An isoleucine on one of the target's helices stood at the centre of this site, ringed by aromatic side chains from the starting nanobody. The target was a STAS domain-containing protein from Micromonosporaceae, possibly just one domain of it.

Target sequence: MSAVQVEVTGELDLATAPALLEQVRTTLAGRPDAIVLDLTGVTFCDSSGINALVDAHTLAGAGGTTLRVTNPQRITRRALEITGVLPLLTGA

Starting nanobody: QVQLQESGGGLVQAGGSLRLSCAASGNLSSIDFMGWYRQAPGKEREFVAGILYSYTVYADSVKGRFTISRDNAKNTVYLQMNSLKPEDTAVYYCAAFDFEDMTDYWGQGTQVTVSS

In silico complex, binder last:
């Protein structure tokens, strides 16, 4: 019945992916209608980071929660675009 | 430092099939994404399909008809295109992304032409 905003900061990579997924899992316990990951503070995102975002989207969707991202900065946006996942994660 | 070579394009009748290949060479240690884009004359280049680890993603226009796969031993990505339509006519480009320096790499493209 509601959307939950989650601020994500720093690097999204192999070392930080578990913490992101745990935060998403914790947020899903509230059974929100949507989760919006605000990527304004994300300074780096590699293949493990993108994989974590896709896993989070899948995990949320399995329980009926829509997961979206907003505000990917230039480098992160480029990585999401080239890998084809930006439309999936932004709902476009 | 990464070279991509597409092959497998050609002329095919509507309803037919083609299999595109993209062989990668060079320093592939940071290349975790490979995929396919296409560009028809006068149009923007558009995403077709991609593979990142075991995750695959497809453009809506090709879901159910195209399948992407990877042979890691050969550093080669394939695009199996079934049920081809005239609107699939385009130059198909292989793409790779190096996450260490955030650089995209592109092949020279291979023409696919689907006739009625």

None of these binders was made or assayed, so all structures and outcomes are predictions. Numbering runs sequentially along each chain rather than following an antibody scheme, and every swap is in the nanobody.

That isoleucine, I82, met the binder's F33, Y37, F97, D104 and W106. Nearby, the target offered a charged R78, a loop at G84, and a helical stretch bearing S47, I50, N51 and V54.

## Candidate 1

L52Y+Y53F altered CDR2, where L52 lay against target S47 and I50, and Y53 hydrogen-bonded to S47 and touched N51. The pair was predicted to impair binding severely, and no reliable pose emerged. Crowding at 52 or the missing hydroxyl at 53 could have been responsible.

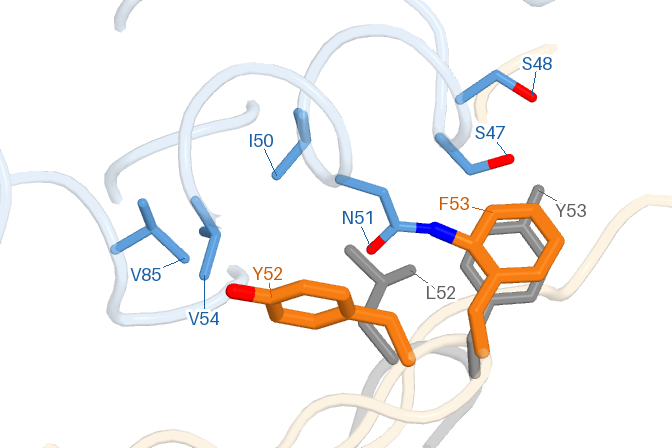
L52Y+Y53F near target S47, I50 and N51, with old side chains gray, new ones orange and target residues blue. Each close-up shows one of several predicted models, with close polar atoms joined by dashes; the text follows the consensus of the predictions, so the two can differ.

## Candidate 2

F33M+F97E replaced two rings: F33 in CDR1 covered target I82 and T83, and F97 in CDR3 covered A79 and I82. It scored far below the running best, with no settled placement. Putting a carboxylate on that greasy surface was probably costly, though methionine may have contributed.

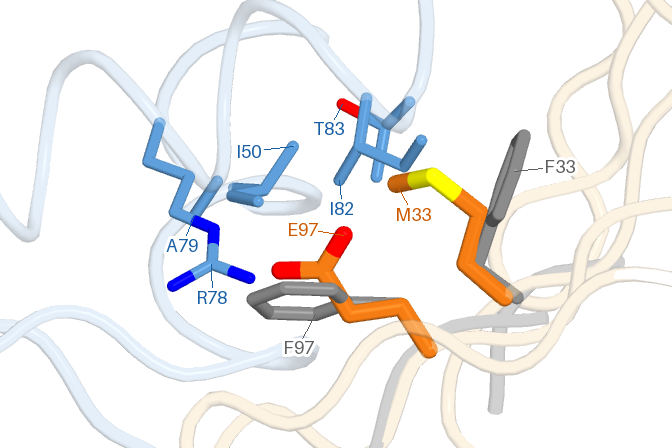
F33M+F97E, overlaid on the earlier pose, with target A79, I82 and T83.

## Candidate 3

In D32N+F99A, CDR1's D32 had hydrogen-bonded to target S47, while CDR3's F99 rested on D46, S47 and I50. The predicted harm was large, and the docking uncertain. Asparagine can still hydrogen-bond, so I suspected the space left by alanine.

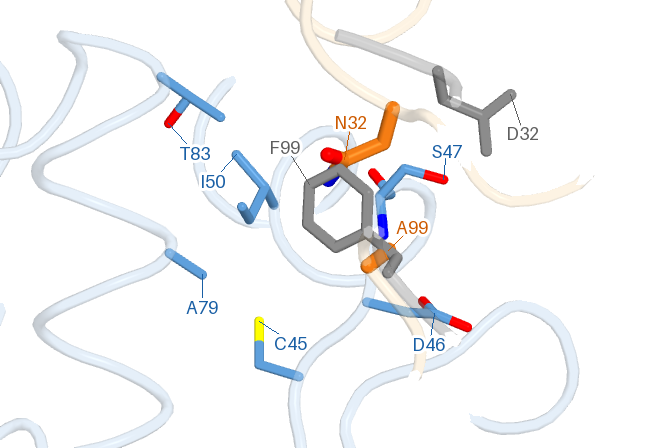
D32N+F99A, superposed on the earlier pose, with target D46, S47 and I50.

## Candidate 4

L52R+F99L changed both residues that leaned on target S47 and I50. It underperformed badly in silico and had no trustworthy pose. Arginine brought charge to a nonpolar contact, and leucine lacked the ring's flat face; either might have loosened the fit.

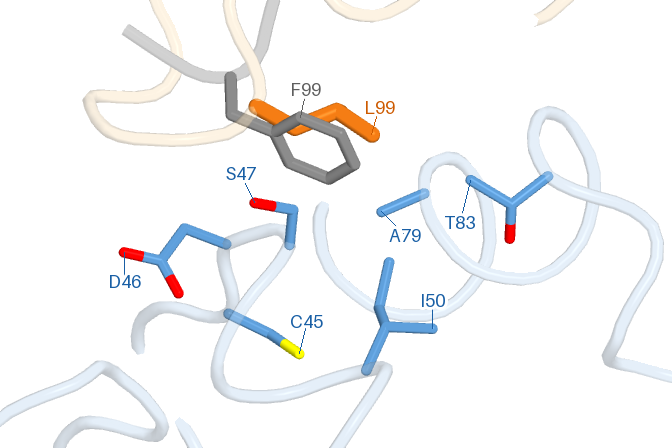
F99L beside target D46, S47 and I50.

## Candidate 5

F33L+T103E shrank the ring over target I82 and T83 and charged a CDR3 position that had no stable contact. This scored below the running best, without a dependable pose. Leucine may have covered too little surface, but the added acid could not be excluded.

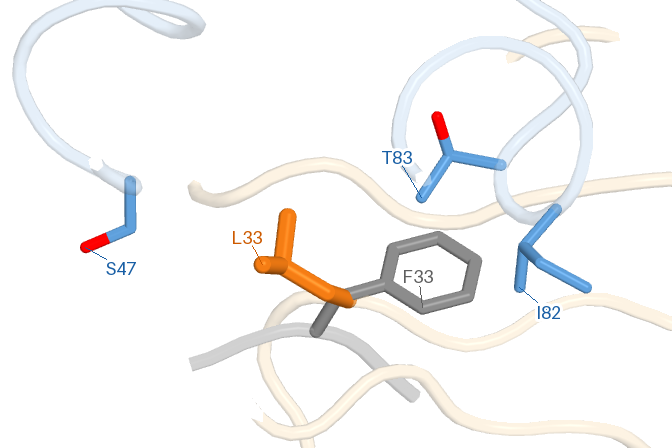
F33L beside target I82 and T83.

## Candidate 6

Next came Y55K+F97I+T103P+D104F. Y55 in CDR2 had touched target V54, F97 lay on A79 and I82, T103 had no regular partner, and D104 paired with R78 while touching I82. The set was predicted to be harmless but no better, and was not kept.

K55 still touched V54, hydrogen-bonded to N51 and formed a salt bridge with the target's D55. I97 and F104 both met I82, but the R78 bridge vanished, as did binder M102's contact with I75 and W106's with I82. Gains and losses may have cancelled.

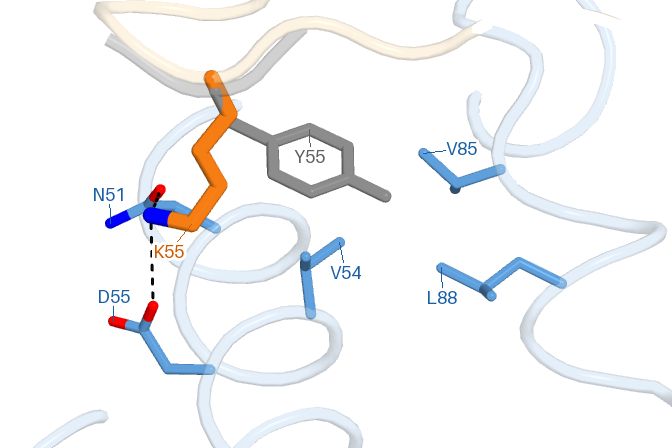
Y55K with target N51, V54 and D55.

## Candidate 7

F33W+Y53H+F99Q+T103S changed the rings on target I82 and T83, on S47 and N51, and on D46, S47 and I50, along with the unengaged T103. Predicted binding fell sharply, and the pose was unresolved. With so much aromatic packing disturbed, no single swap could be blamed.

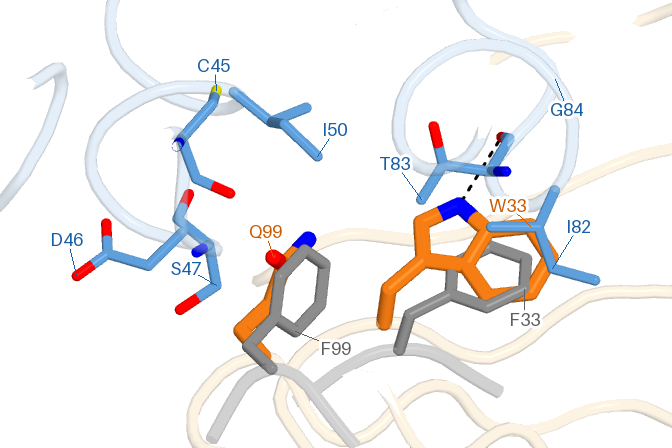
F33W and F99Q with target S47, I50, I82 and T83.

## Candidate 8

Y55W+F97L enlarged the ring on target V54 and trimmed the side chain on A79 and I82. It scored level with the running best, which stayed. Both new residues kept those partners, although binder Y37 and W106 no longer packed against I82. Apparently 55 and 97 could accept other hydrophobic shapes.

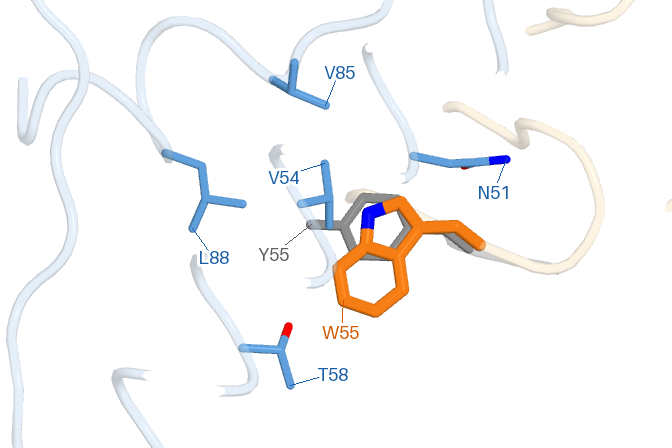
Y55W with target N51, V54 and V85.

## Candidate 9

F97V+F99N removed the CDR3 rings facing target A79 and I82 and target D46, S47 and I50. It fell far below the running best in silico, lacking a credible pose. Since smaller aliphatic residues had been tolerated at 97, the polar replacement at 99 seemed the likelier cause.

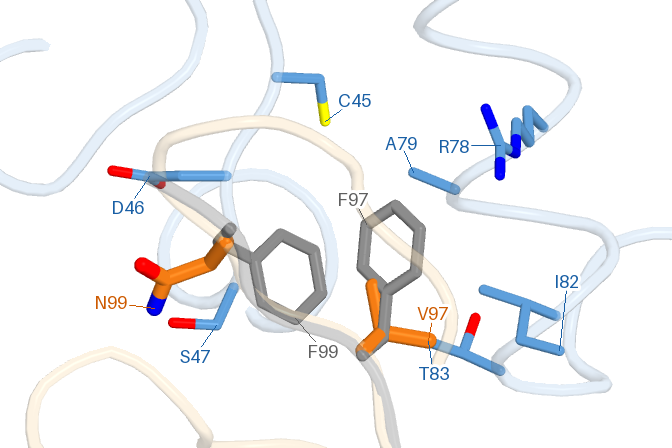
F97V+F99N, laid onto the earlier pose, with target D46, S47, A79 and I82.

## Candidate 10

F33Y+Y55K+F99T+T103G altered the contacts with target I82 and T83, with V54, and with D46, S47 and I50, plus the free T103. The combination was predicted to be very harmful, and its placement was unreliable. K55 had been accommodated before, which pointed more toward the added hydroxyl at 33 or the lost ring at 99.

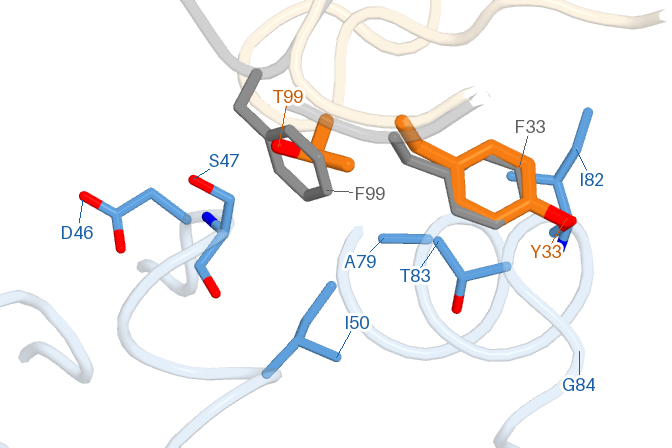
F33Y and F99T with target S47, I50, I82 and T83.

## Candidate 11

F33R+F97E put opposite charges in place of the rings flanking target I82. It underperformed the running best in silico and gave no firm pose. Even if the charges could pair, they would presumably make a poor cover for isoleucine.

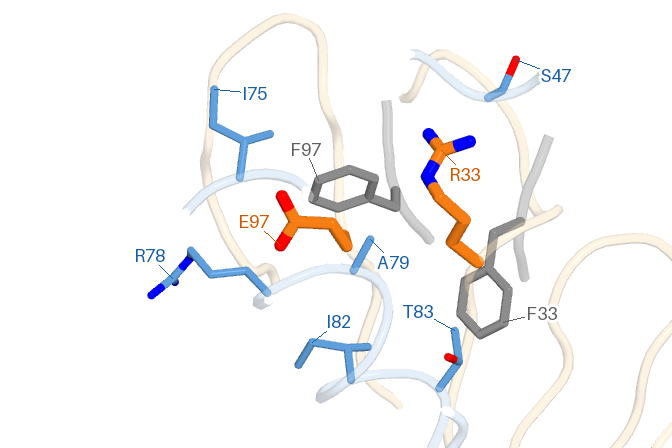
F33R+F97E around target A79, I82 and T83.

## Candidate 12

F33S+F99N placed small polar residues where rings had covered target I82 and T83, and D46, S47 and I50. Binding was predicted to suffer greatly, with no convincing arrangement of the chains. Both hydrophobic patches probably lost their cover.

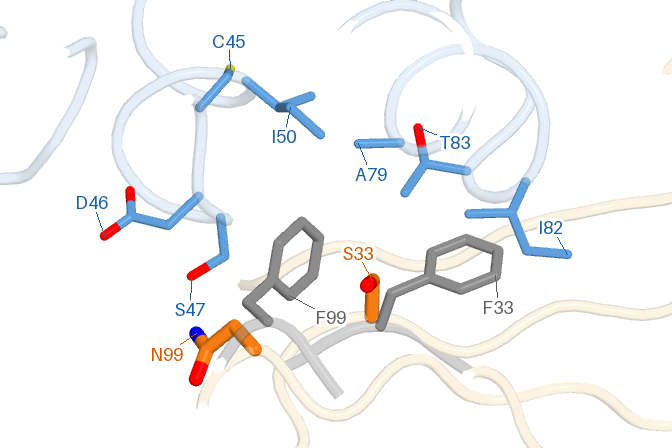
F33S+F99N, overlaid on the earlier pose, with target S47, I50, I82 and T83.

## Candidate 13

Y53D+D104E replaced the tyrosine on target S47 and N51 and lengthened the acid paired with R78. This was predicted to improve binding, and it became the running best. D53 hydrogen-bonded to N51, while E104 kept both the salt bridge and the I82 contact. A compact acceptor may suit that polar edge, or the longer acid may reach R78 more comfortably.

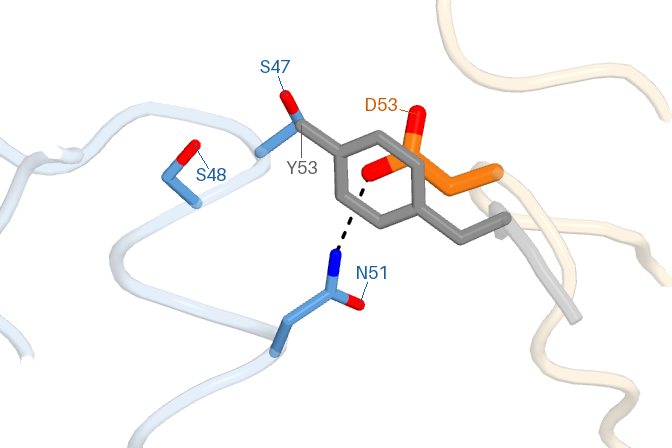
Y53D with target S47, S48 and N51.

## Candidate 14

D53S+Y55N+F99G+E104R changed the partners of target N51, V54 and R78 and stripped the ring from D46, S47, I50 and T83. It scored far below the running best, and no pose was secure. Glycine would leave a gap, and R104 might repel R78.

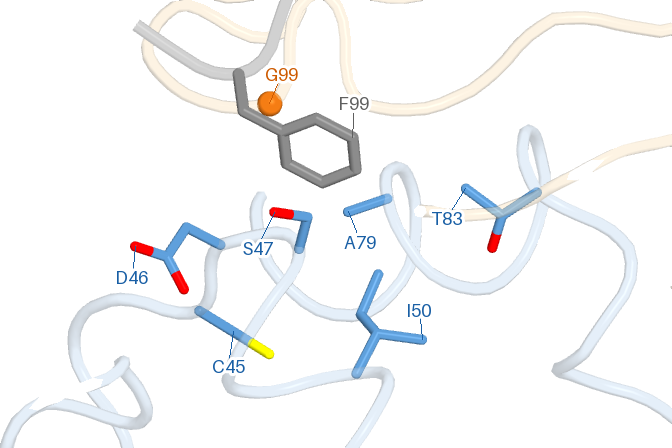
F99G, superposed on the earlier pose, with target D46, S47, I50 and T83.

## Candidate 15

D32H+V57N changed a hydrogen-bond partner of target S47 and a CDR2 valine that only grazed T83, G84 and V85. The pair outperformed the running best in silico and was carried forward. H32 preserved the S47 contacts, and N57 gained a hydrogen bond to the backbone of G84. Glycine leaves its backbone accessible, making that bond a plausible, though not isolated, source of the gain.

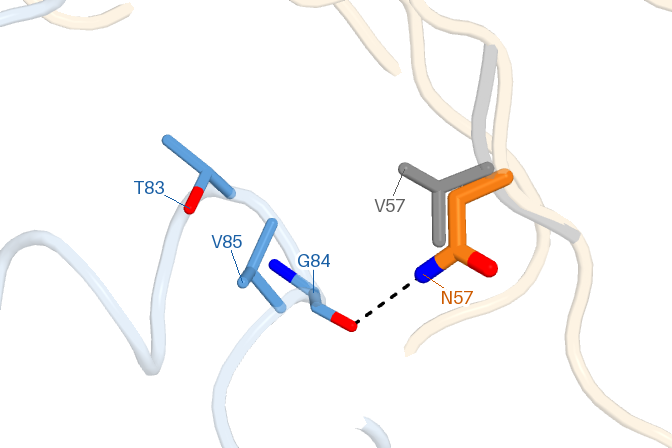
V57N with target T83, G84 and V85.

## Candidate 16

F33Q+D53Y replaced the ring on target I82 and T83 and restored tyrosine where D53 now hydrogen-bonded to S47 and N51. It was predicted to impair binding heavily.

Q33 held T83 but not I82, and Y53 lay on S47 and N51 while bonding to S48. Binder L52 picked up N51 and F99 picked up A79, but W106 left I82 and M102 left F44. Uncovering I82 probably mattered, though the reversal at 53 may have added to the cost.

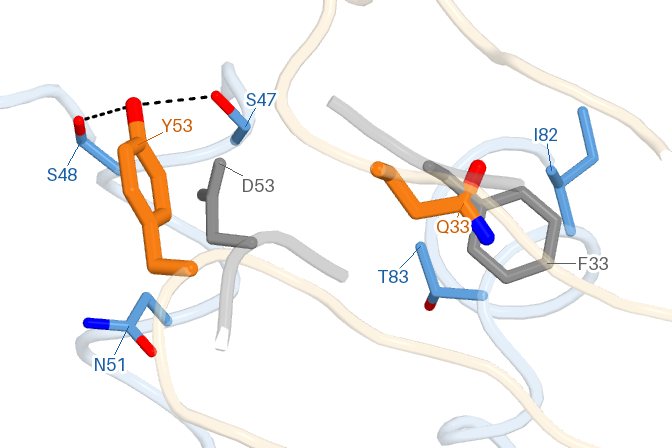
F33Q+D53Y with target S47, S48, N51, I82 and T83.

## Candidate 17

I31V+Y55L trimmed a CDR1 residue without lasting contacts and the tyrosine on target V54 and V85. The swaps were predicted to be helpful and entered the running best. V31 stayed unengaged, L55 touched only V54, and binder E104 lost its packing against R78. Leucine is a natural partner for valine, but the contacts did not explain the gain.

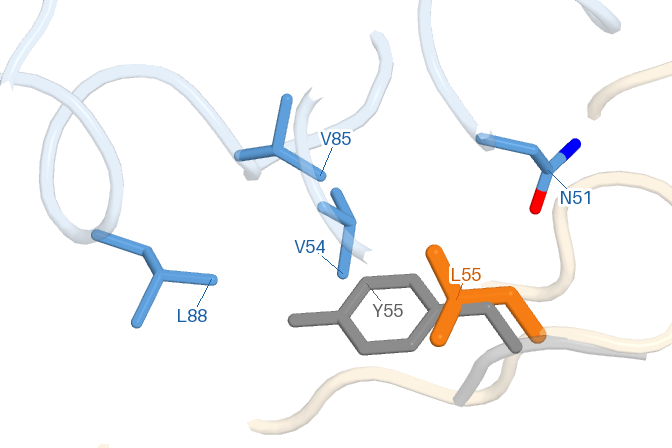
Y55L with target V54 and V85.

## Candidate 18

L28T+S30G+F97W+E100T enlarged the ring on target A79 and I82 and changed CDR1 and CDR3 residues with no persistent partners. It scored above the running best and replaced it. W97 kept both contacts and extended to R78, while the others remained unengaged. The broader indole probably covered more of the helix, although changes in loop shape or charge could also have helped.

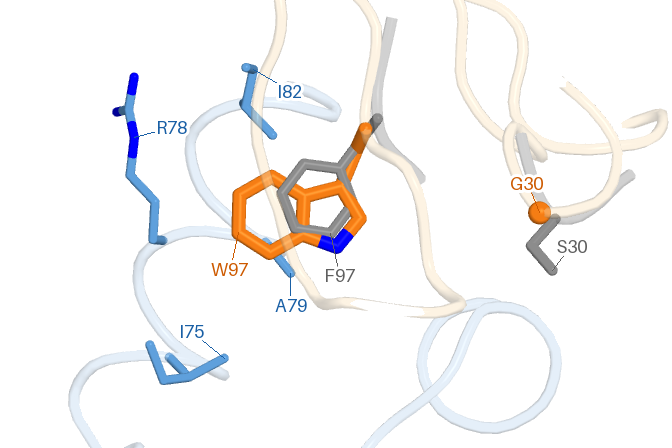
F97W and S30G with target R78, A79 and I82.

## Candidate 19

F33L+L55E+A96N+F99W changed the residues on target I82 and T83, on V54, and on D46, S47 and I50, plus a CDR3 alanine that brushed I82. The set was predicted to be strongly harmful, and no clear pose was found. Tryptophan might have been too bulky at 99, but the smaller residue at 33 and the new polar groups were also suspects.

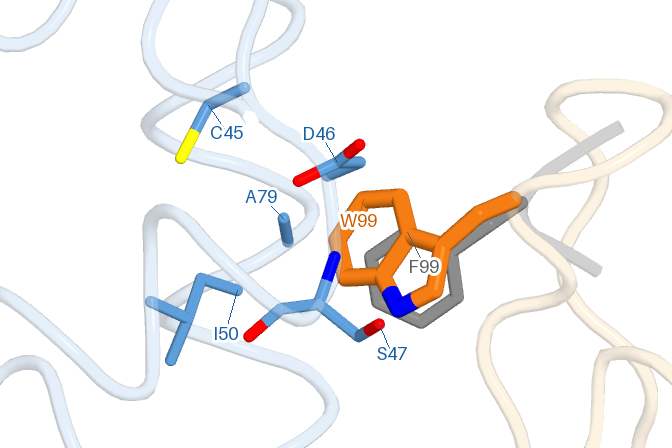
F99W with target D46, S47 and I50.

## What the predictions favored

Candidate 18 was the best overall, scoring far above the start with a confidently modelled interface. It carried L28T+S30G+I31V+D32H+Y53D+Y55L+V57N+F97W+E100T+D104E.

Its sequence: QVQLQESGGGLVQAGGSLRLSCAASGNTSGVHFMGWYRQAPGKEREFVAGILDSLTNYADSVKGRFTISRDNAKNTVYLQMNSLKPEDTAVYYCAAWDFTDMTEYWGQGTQVTVSS

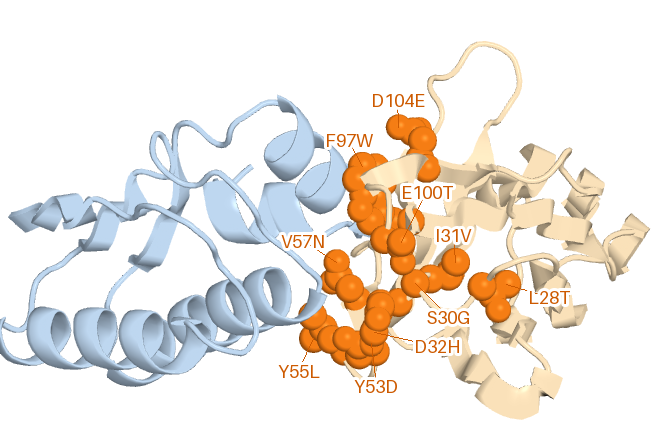
The whole final complex, with the target pale blue, the binder pale orange and side chains differing from the start as orange spheres.

The predictions favored a hydrophobic enclosure for target I82, built from binder F33, Y37, W97 and W106, with Y37 also bonding to the backbone of E81 and I82. Binder F47 covered T83 and G84, L52 and F99 covered S47 and I50, and M102 lay on F44 and I75.

Around that core, the favored design had an acid at 104 for target R78, an amide at 57 for the G84 backbone, and a small acceptor at 53, which ended up bonded to S47 beside the binder's H32. Position 55, over target V54, tolerated varied side chains with some nonpolar length, and 97 accepted several hydrophobic ones.

The predictions argued against charge at 97 and against replacing L52, F33 or F99. Every candidate that changed either phenylalanine scored lower, even with another aromatic, although those swaps always came with others and their individual costs remained inferences.